Reading a nanobody interface on a Cro/CI family regulator

The target is a Cro/CI family transcriptional regulator from Comamonadaceae, possibly a single domain of it. The site is a mostly helical surface mixing nonpolar and charged side chains. Every structure and every effect of a sequence change is inferred by computation, not measured.

Target sequence: MKHEKIISDLGGVSEVARLCEVTPQAVSQWTGVNPENGEKREIPKARLMYLKAIRPDVFATTTASIDAEKAAA

Starting nanobody: QVQLVESGGGLVQAGGSLRLSCAASGFTSSRLVMWWYRQAPGKEREWVAAIGSSGSRTWYADSVKGRFTISRDNAKNTVYLQMNSLKPEDTAVYYCNVIEILARPDAYAYWGQGTQVTVSA

Predicted complex (target, then binder):
Amino acid sequence: MKHEKIISDLGGVSEVARLCEVTPQAVSQWTGVNPENGEKREIPKARLMYLKAIRPDVFATTTASIDAEKAAA
Amino acid sequence: QVQLVESGGGLVQAGGSLRLSCAASGFTSSRLVMWWYRQAPGKEREWVAAIGSSGSRTWYADSVKGRFTISRDNAKNTVYLQMNSLKPEDTAVYYCNVIEILARPDAYAYWGQGTQVTVSA
């Protein structure tokens, strides 16, 4: 699951910024591709888990990327 | 010393019922969002049900709606999954997942070791 879709399903950059109490600019840095290595940017783990906790409805339909994160924990 | 202990799994005939428990201890916060997942052999882990920290909001996967009920006892920090009308395709290891909200906007996830549910035809 791409984290850009998670942000979109949550209501977009501004809504995620409101939920996480950060600026929209900070949320924008969680998406896109890092131009130096080509890797996709991601929502920070603690913020992703917080979003999962407060919006279970969104994450109930996006299981694969969350399971990958639990393996690293 | 966070601990999650799943129990209640076993062998049951199709059409039968089982009740799973997930007891959580060692958390510093009472803000715990609890989820059940399952994984059948050779398949990806899939979400089954979730319950909010107060217990008033619940969510279910379409494949279990109407058959499974999630509930919680906040005094014991324990979540239950009542599984009725069980089918062979419900056979899986069932995992408890707990997300602890420490301070906004930070949360951490924990997983139990799993409990086996086997539904025979």

Numbering runs sequentially along each chain rather than following an antibody scheme. The nanobody's CDR3 loop lies across the target's Ala46 to Ala53 stretch, while its Trp35, Trp47 and Trp59 cover the region out to target Ala60. All swaps are in the nanobody, and each design is compared with the parent sequence, meaning the best so far.

Do Pro105→Tyr and Asp106→Lys affect binding? They seem to: predicted binding weakens. In CDR3, Pro105 rests against target Cys20, Arg47 and Tyr50, and Asp106 forms a salt bridge with that arginine. Lysine cannot keep the bridge, but the design has no reliable pose, so the cause is unresolved.

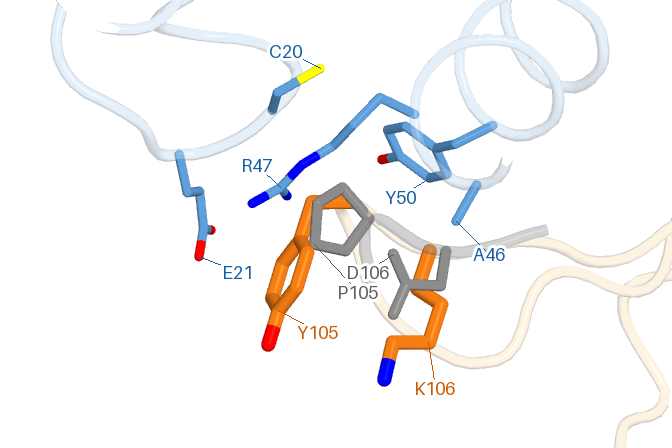
Pro105→Tyr and Asp106→Lys near target Cys20, Arg47 and Tyr50, with old side chains gray, new ones orange and target residues blue. Here and below, any dashes link polar atoms that lie close in one sampled model; some don't hold up in repeat predictions, and the text doesn't count them.

Is the effect of Val33→Leu and Ser54→Gly enhancing, neutral or detrimental? Detrimental, by prediction. Val33 in CDR1 sits against target Ala53, whereas Ser54 in CDR2 has no lasting contact. The new pose is uncertain; leucine may crowd the alanine, or glycine may loosen its loop.

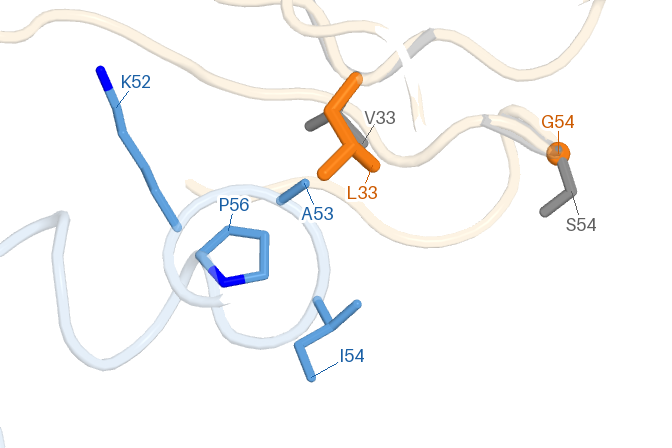
Val33→Leu and Ser54→Gly overlaid on the parent pose, with target Lys52, Ala53 and Ile54.

Is a design with Ile101→Pro, Ala107→Phe and Ala109→Tyr worth pursuing? No, it is predicted to bind far worse, with no dependable pose. Ile101 covers target Tyr50 and Ala53. Both CDR3 alanines touch target Met49, and Ala107 makes a backbone-to-backbone hydrogen bond with target Ala46. Such a close approach probably leaves little room for aromatic rings, and proline may also distort the loop.

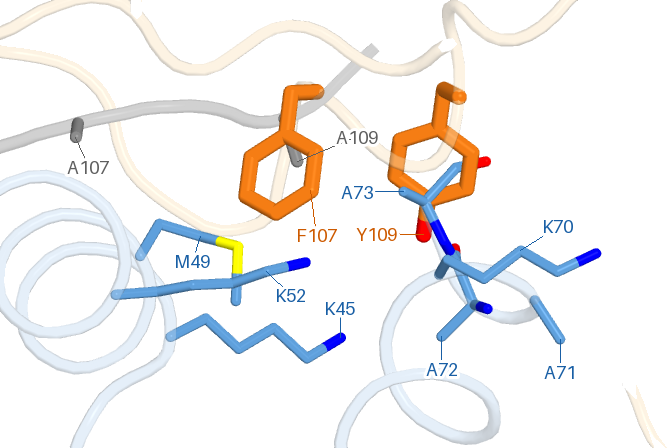
Ala107→Phe and Ala109→Tyr overlaid on the parent pose, near target Lys45, Met49 and Lys52.

Do Asp106→Gln and Tyr108→Trp change binding? They don't appear to in the prediction, so the parent stays. Gln106 still touches target Ala46 but gives up the salt bridge to Arg47. Either ring at 108 only grazes target Met49, and the nanobody's Trp111 gains contact with target Glu69. The salt bridge therefore looks dispensable, unless that gain masks its loss.

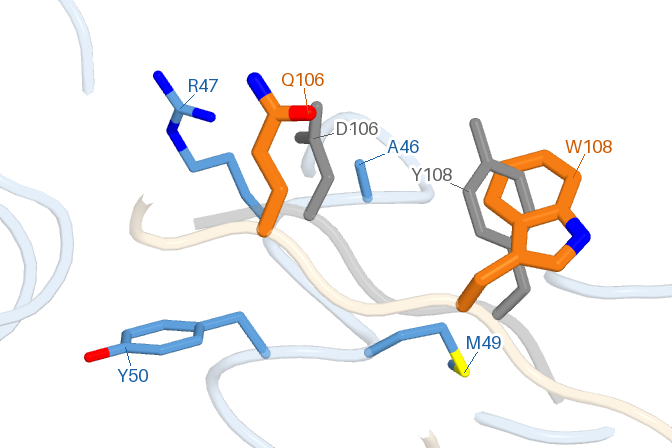
Asp106→Gln and Tyr108→Trp beside target Ala46, Arg47 and Met49.

How should Asn97→Leu with Ala109→Val be classified? As detrimental to predicted affinity. Asn97, at the base of CDR3, hydrogen-bonds to target Lys52, which a leucine side chain cannot do. Valine also adds bulk where Ala109 meets target Met49. Either could matter, and the pose is too uncertain to separate them.

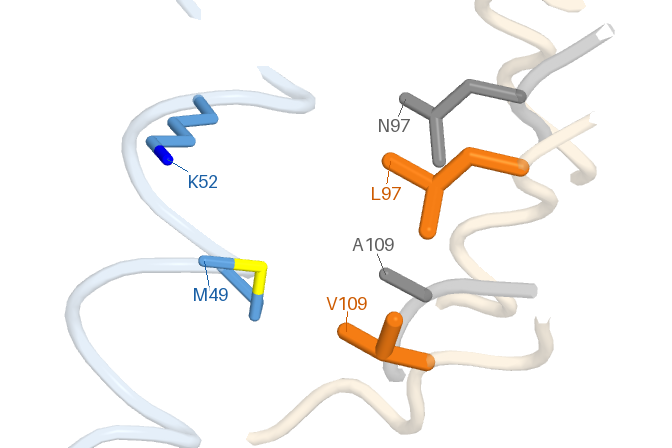
Asn97→Leu and Ala109→Val with target Met49 and Lys52.

Is the Ile99→Leu, Asp106→Lys design worth taking further? Yes, it is predicted to bind better, and it becomes the parent sequence. Leu99 keeps isoleucine's contacts with target Lys52 and Ala53 but leaves Met49. Lys106 lies against target Ala46 and Arg47 without a salt bridge, and the nanobody's Tyr108 now reaches Ala46. Better packing may outweigh the like charges, though neither swap can be credited alone.

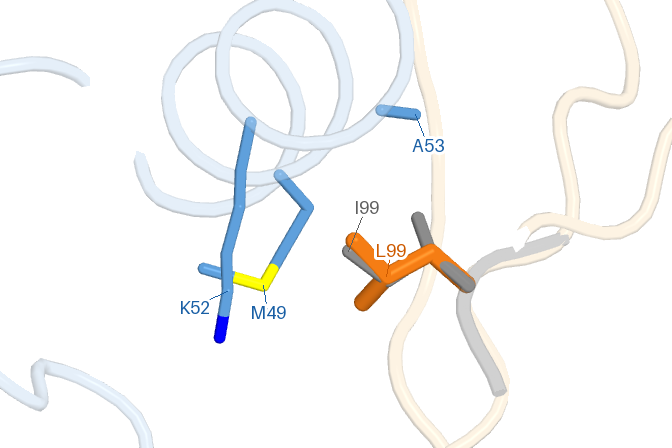
Ile99→Leu beside target Met49, Lys52 and Ala53.

Do Pro105→Lys, Lys106→Gln and Ala107→Pro alter binding? They seem to: predicted binding falls sharply and no clear pose emerges. This CDR3 segment has backbone hydrogen bonds from 105 to target Arg47 and from 107 to target Ala46. Proline lacks an amide hydrogen and could disrupt the latter. Glutamine was tolerated at 106 earlier, making it a weaker suspect.

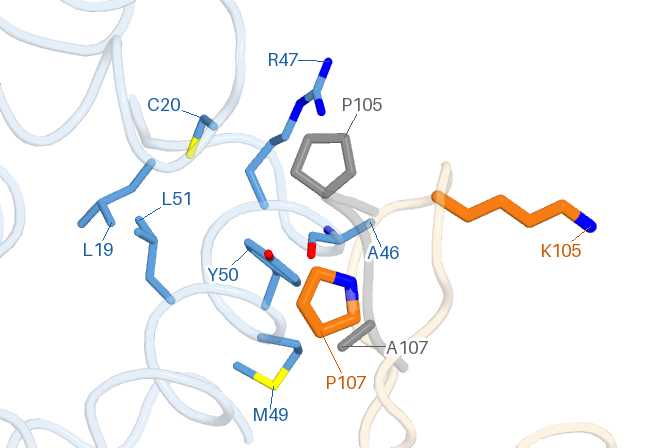
Pro105→Lys and Ala107→Pro overlaid on the parent pose, near target Cys20, Ala46, Arg47 and Tyr50.

Are Val33→Met, Trp59→Tyr and Lys106→Glu enhancing, neutral or detrimental together? Strongly detrimental in the prediction, which leaves the pose unsettled. Methionine may be too long beside target Ala53, and tyrosine offers less surface than CDR2's Trp59 to target Pro56 and Asp57. Glutamate could in principle pair with target Arg47, but it does not rescue this combination.

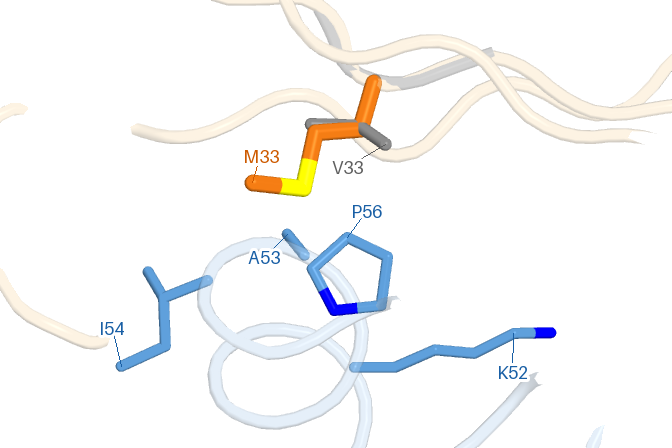
Val33→Met overlaid on the parent pose, near target Lys52, Ala53 and Pro56.

Does Leu99→Pro with Ile101→Ala merit pursuit? No, its predicted binding is much weaker, and it has no trustworthy pose. These two CDR3 side chains cover target Tyr50, Lys52 and Ala53 between them. Shortening both probably strips away nonpolar packing, while proline constrains the backbone.

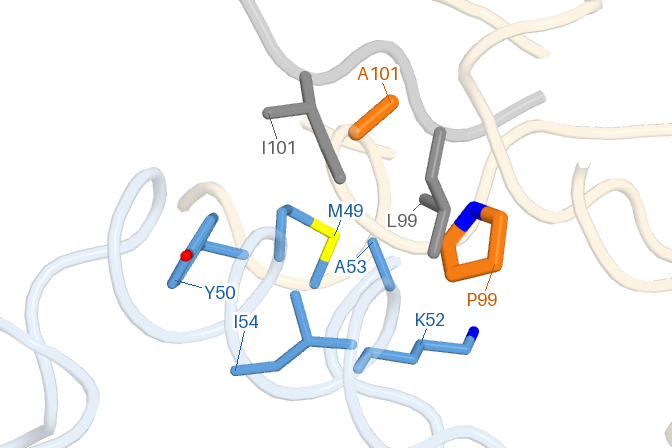
Leu99→Pro and Ile101→Ala overlaid on the parent pose, with target Tyr50, Lys52 and Ala53.

Do Val33→Leu, Leu99→Trp and Ala107→Tyr influence binding? Apparently so: predicted binding weakens greatly. All three enlarge residues already touching the target's Ala46 to Ala53 stretch. Overcrowding is a reasonable inference, although there is no reliable pose to show a clash.

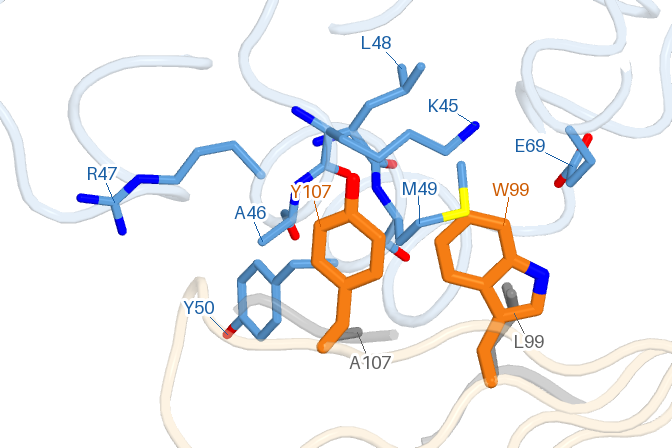
Leu99→Trp and Ala107→Tyr overlaid on the parent pose, near target Ala46, Met49 and Tyr50.

What class of effect follows from Ile101→Asp, Arg104→Gln and Tyr108→Phe? A severely detrimental one, as computed, with an uncertain pose. In the parent, Ile101 and Arg104 lean on target Tyr50, and Tyr108 on target Ala46. Aspartate at 101 is a plausible culprit, since burying a charge against Tyr50 and Ala53 would cost it its surrounding water.

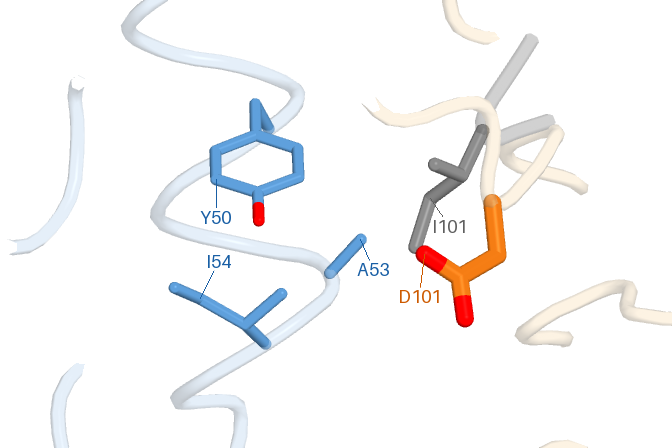
Ile101→Asp overlaid on the parent pose, with target Tyr50, Ala53 and Ile54.

Is Trp59→Ile, Leu99→Glu and Lys106→Ile a combination worth keeping? No, it is expected to bind far worse, and its placement is unclear. It removes the broad ring lying on target Pro56 and Asp57 and puts a branched side chain by target Ala46 and Arg47. Glu99 might seem a partner for target Lys52, but it probably sacrifices leucine's packing there and on Ala53.

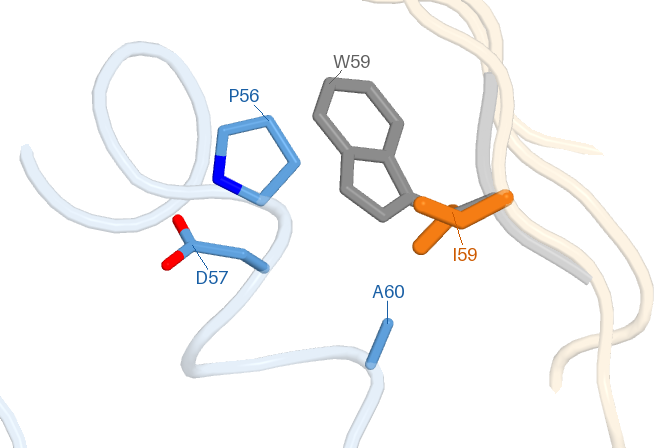
Trp59→Ile overlaid on the parent pose, beside target Pro56, Asp57 and Ala60.

Do Leu99→Asp, Arg104→Tyr and Ala107→Asp affect binding? They seem to: predicted binding drops steeply, without a credible pose. Acids replace nonpolar residues facing target Lys52 and Ala53 at 99, and target Met49 and Tyr50 at 107. Burying them is probably costly, and any effect of tyrosine at 104 is hidden.

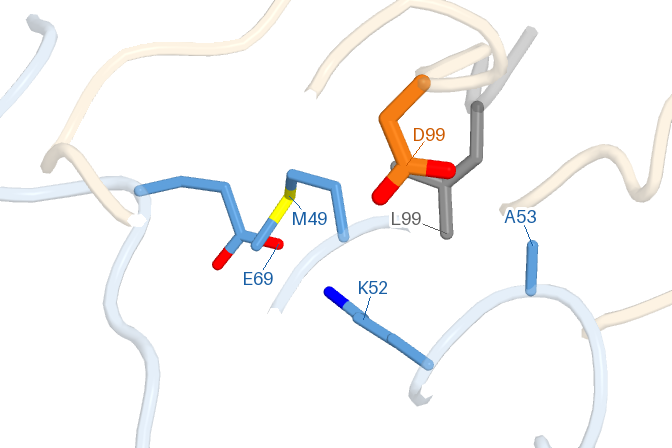
Leu99→Asp overlaid on the parent pose, near target Met49, Lys52 and Ala53.

Is the set Asn97→Gln, Arg104→Asn and Pro105→Tyr enhancing, neutral or detrimental? Strongly enhancing, by prediction, and it becomes the parent sequence. Asn97 only brushes target Lys52 in the outgoing parent, whereas the longer Gln97 hydrogen-bonds to both Lys52 and Glu69. Asn104 trades arginine's contact with target Tyr50 for a backbone hydrogen bond to Arg47. Tyr105 retains proline's backbone bond to Arg47 and its contacts with target Cys20, Glu21 and Tyr50, offering a larger surface.

The new hydrogen bonds plausibly contribute. Tyr105 and Lys106 fared poorly together in the first design, so their value apparently depends on their neighbors.

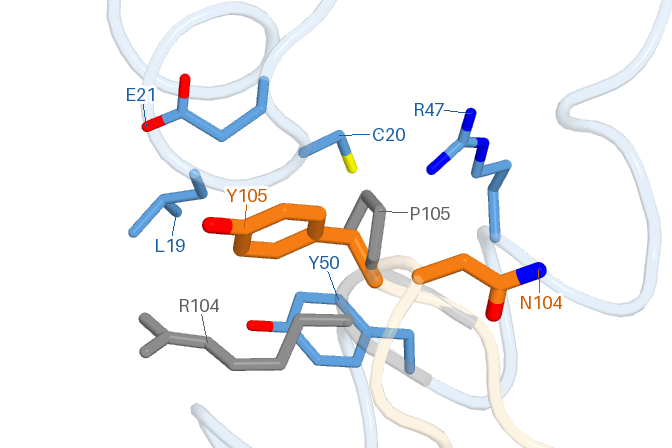
Arg104→Asn and Pro105→Tyr with target Cys20, Glu21, Arg47 and Tyr50.

Is the Met34→Tyr, Gly52→Ser, Leu102→Gly design worth pursuing? Not for binding, which is predicted to stay about the same. None of these positions, in CDR1, CDR2 and CDR3 respectively, holds a contact with the target before or after, which fits the lack of effect.

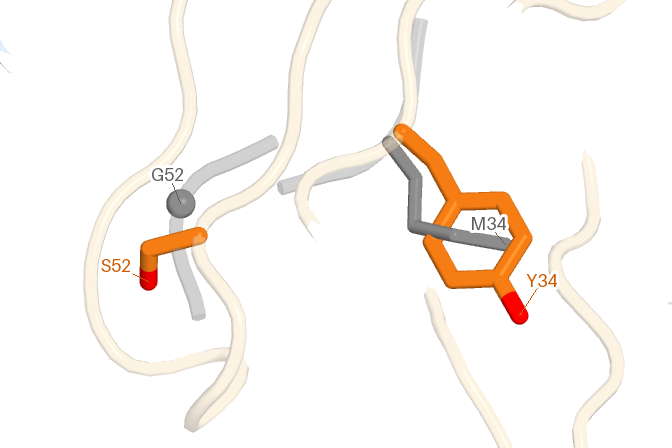
Met34→Tyr and Gly52→Ser, with no target residue near enough to draw.

Do Gly52→Ser and Ala103→Pro make a difference? They seem to: predicted binding weakens. Neither position has a persistent target contact in either form, yet the pose shifts. Direct contacts do not explain this, and an indirect change in loop shape is only a possibility.

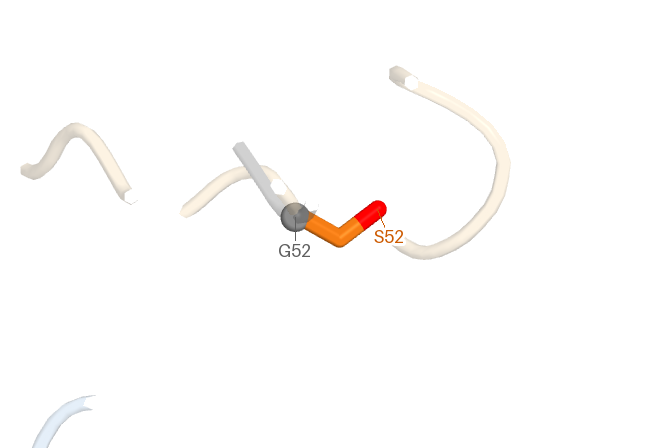
Gly52→Ser, with no target residue within drawing range.

How do Val33→Ser, Leu102→Gly and Ala103→Pro classify? As enhancing predicted affinity, and all three enter the parent sequence. Ser33 touches target Ala53 as valine does, with less bulk, while 102 and 103 remain out of steady contact. A closer fit or a better CDR3 turn could be responsible. Gly102 and Pro103 each appeared earlier without a gain, but in different company, so no single swap is established as the cause.

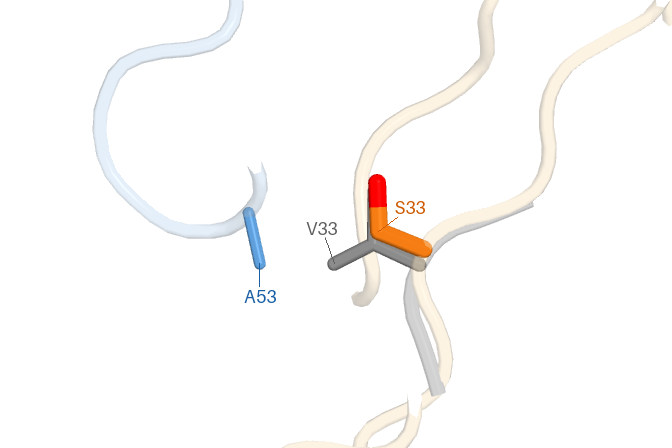
Val33→Ser beside target Ala53.

Is a design with Ser33→Ile, Leu99→Ile and Tyr105→Pro worth pursuing? No, it is predicted to bind far worse. Ile33 still meets target Ala53, but Ile99 leaves that residue for Met49 while keeping Lys52. Pro105 preserves tyrosine's partners, yet neighboring Asn104 loses its backbone hydrogen bond to target Arg47. Extra bulk at 33, shifted packing and the lost bond may all contribute.

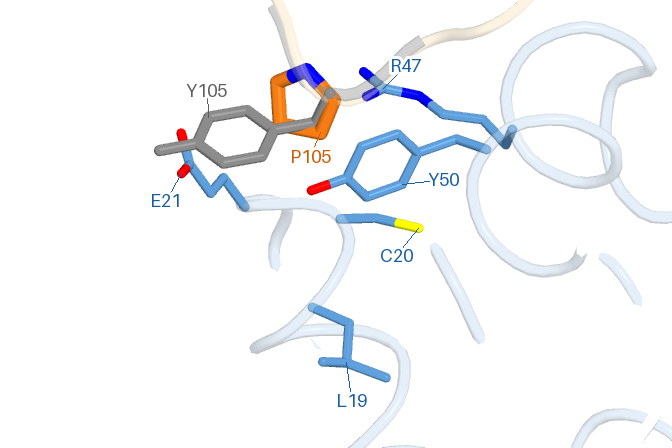
Tyr105→Pro with target Cys20, Glu21, Arg47 and Tyr50.

The best design overall carries Val33→Ser, Asn97→Gln, Ile99→Leu, Leu102→Gly, Ala103→Pro, Arg104→Asn, Pro105→Tyr and Asp106→Lys. It is predicted to bind far better than the starting nanobody, through a confidently modelled interface.

Final nanobody: QVQLVESGGGLVQAGGSLRLSCAASGFTSSRLSMWWYRQAPGKEREWVAAIGSSGSRTWYADSVKGRFTISRDNAKNTVYLQMNSLKPEDTAVYYCQVLEIGPNYKAYAYWGQGTQVTVSA

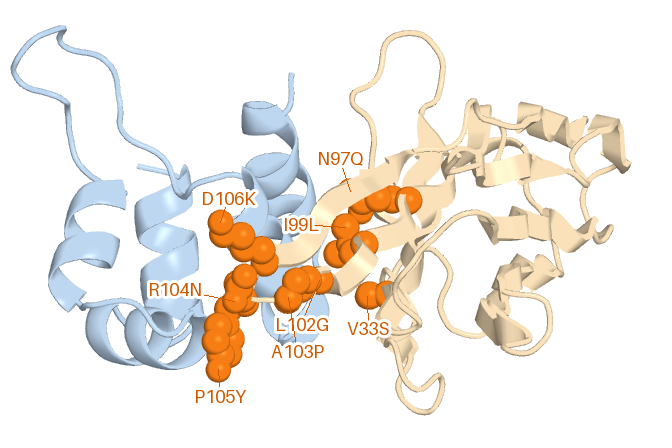
The final complex, with the target pale blue, the nanobody pale orange and side chains that differ from the start as orange spheres.

The predictions favor a CDR3 that hugs the target, with backbone hydrogen bonds from 104 and 105 to target Arg47 and from 107 to target Ala46. They favor glutamine at 97 to span target Lys52 and Glu69, with framework Tyr37 also bonding to that lysine. Leu99 and Ile101 supply medium-sized nonpolar cover around target Ala53 and Tyr50, and tyrosine at 105 suits the Cys20, Glu21 and Tyr50 patch when accompanied by Gln97 and Asn104. Small residues fit best at 33, against target Ala53, and at 107 and 109, against target Met49. The nanobody's Trp35, Trp47 and Trp59 provide broad rings over the target's Pro56 to Thr61 region, while position 106 needs no acid for target Arg47.

The predictions disfavor extra bulk at 33, 107 and 109, acids or proline at 99, 101 and 107, a large ring at 99, a nonpolar residue at 97, and loss of the tryptophan at 59. Because every design combines swaps, these preferences are patterns across designs rather than isolated effects.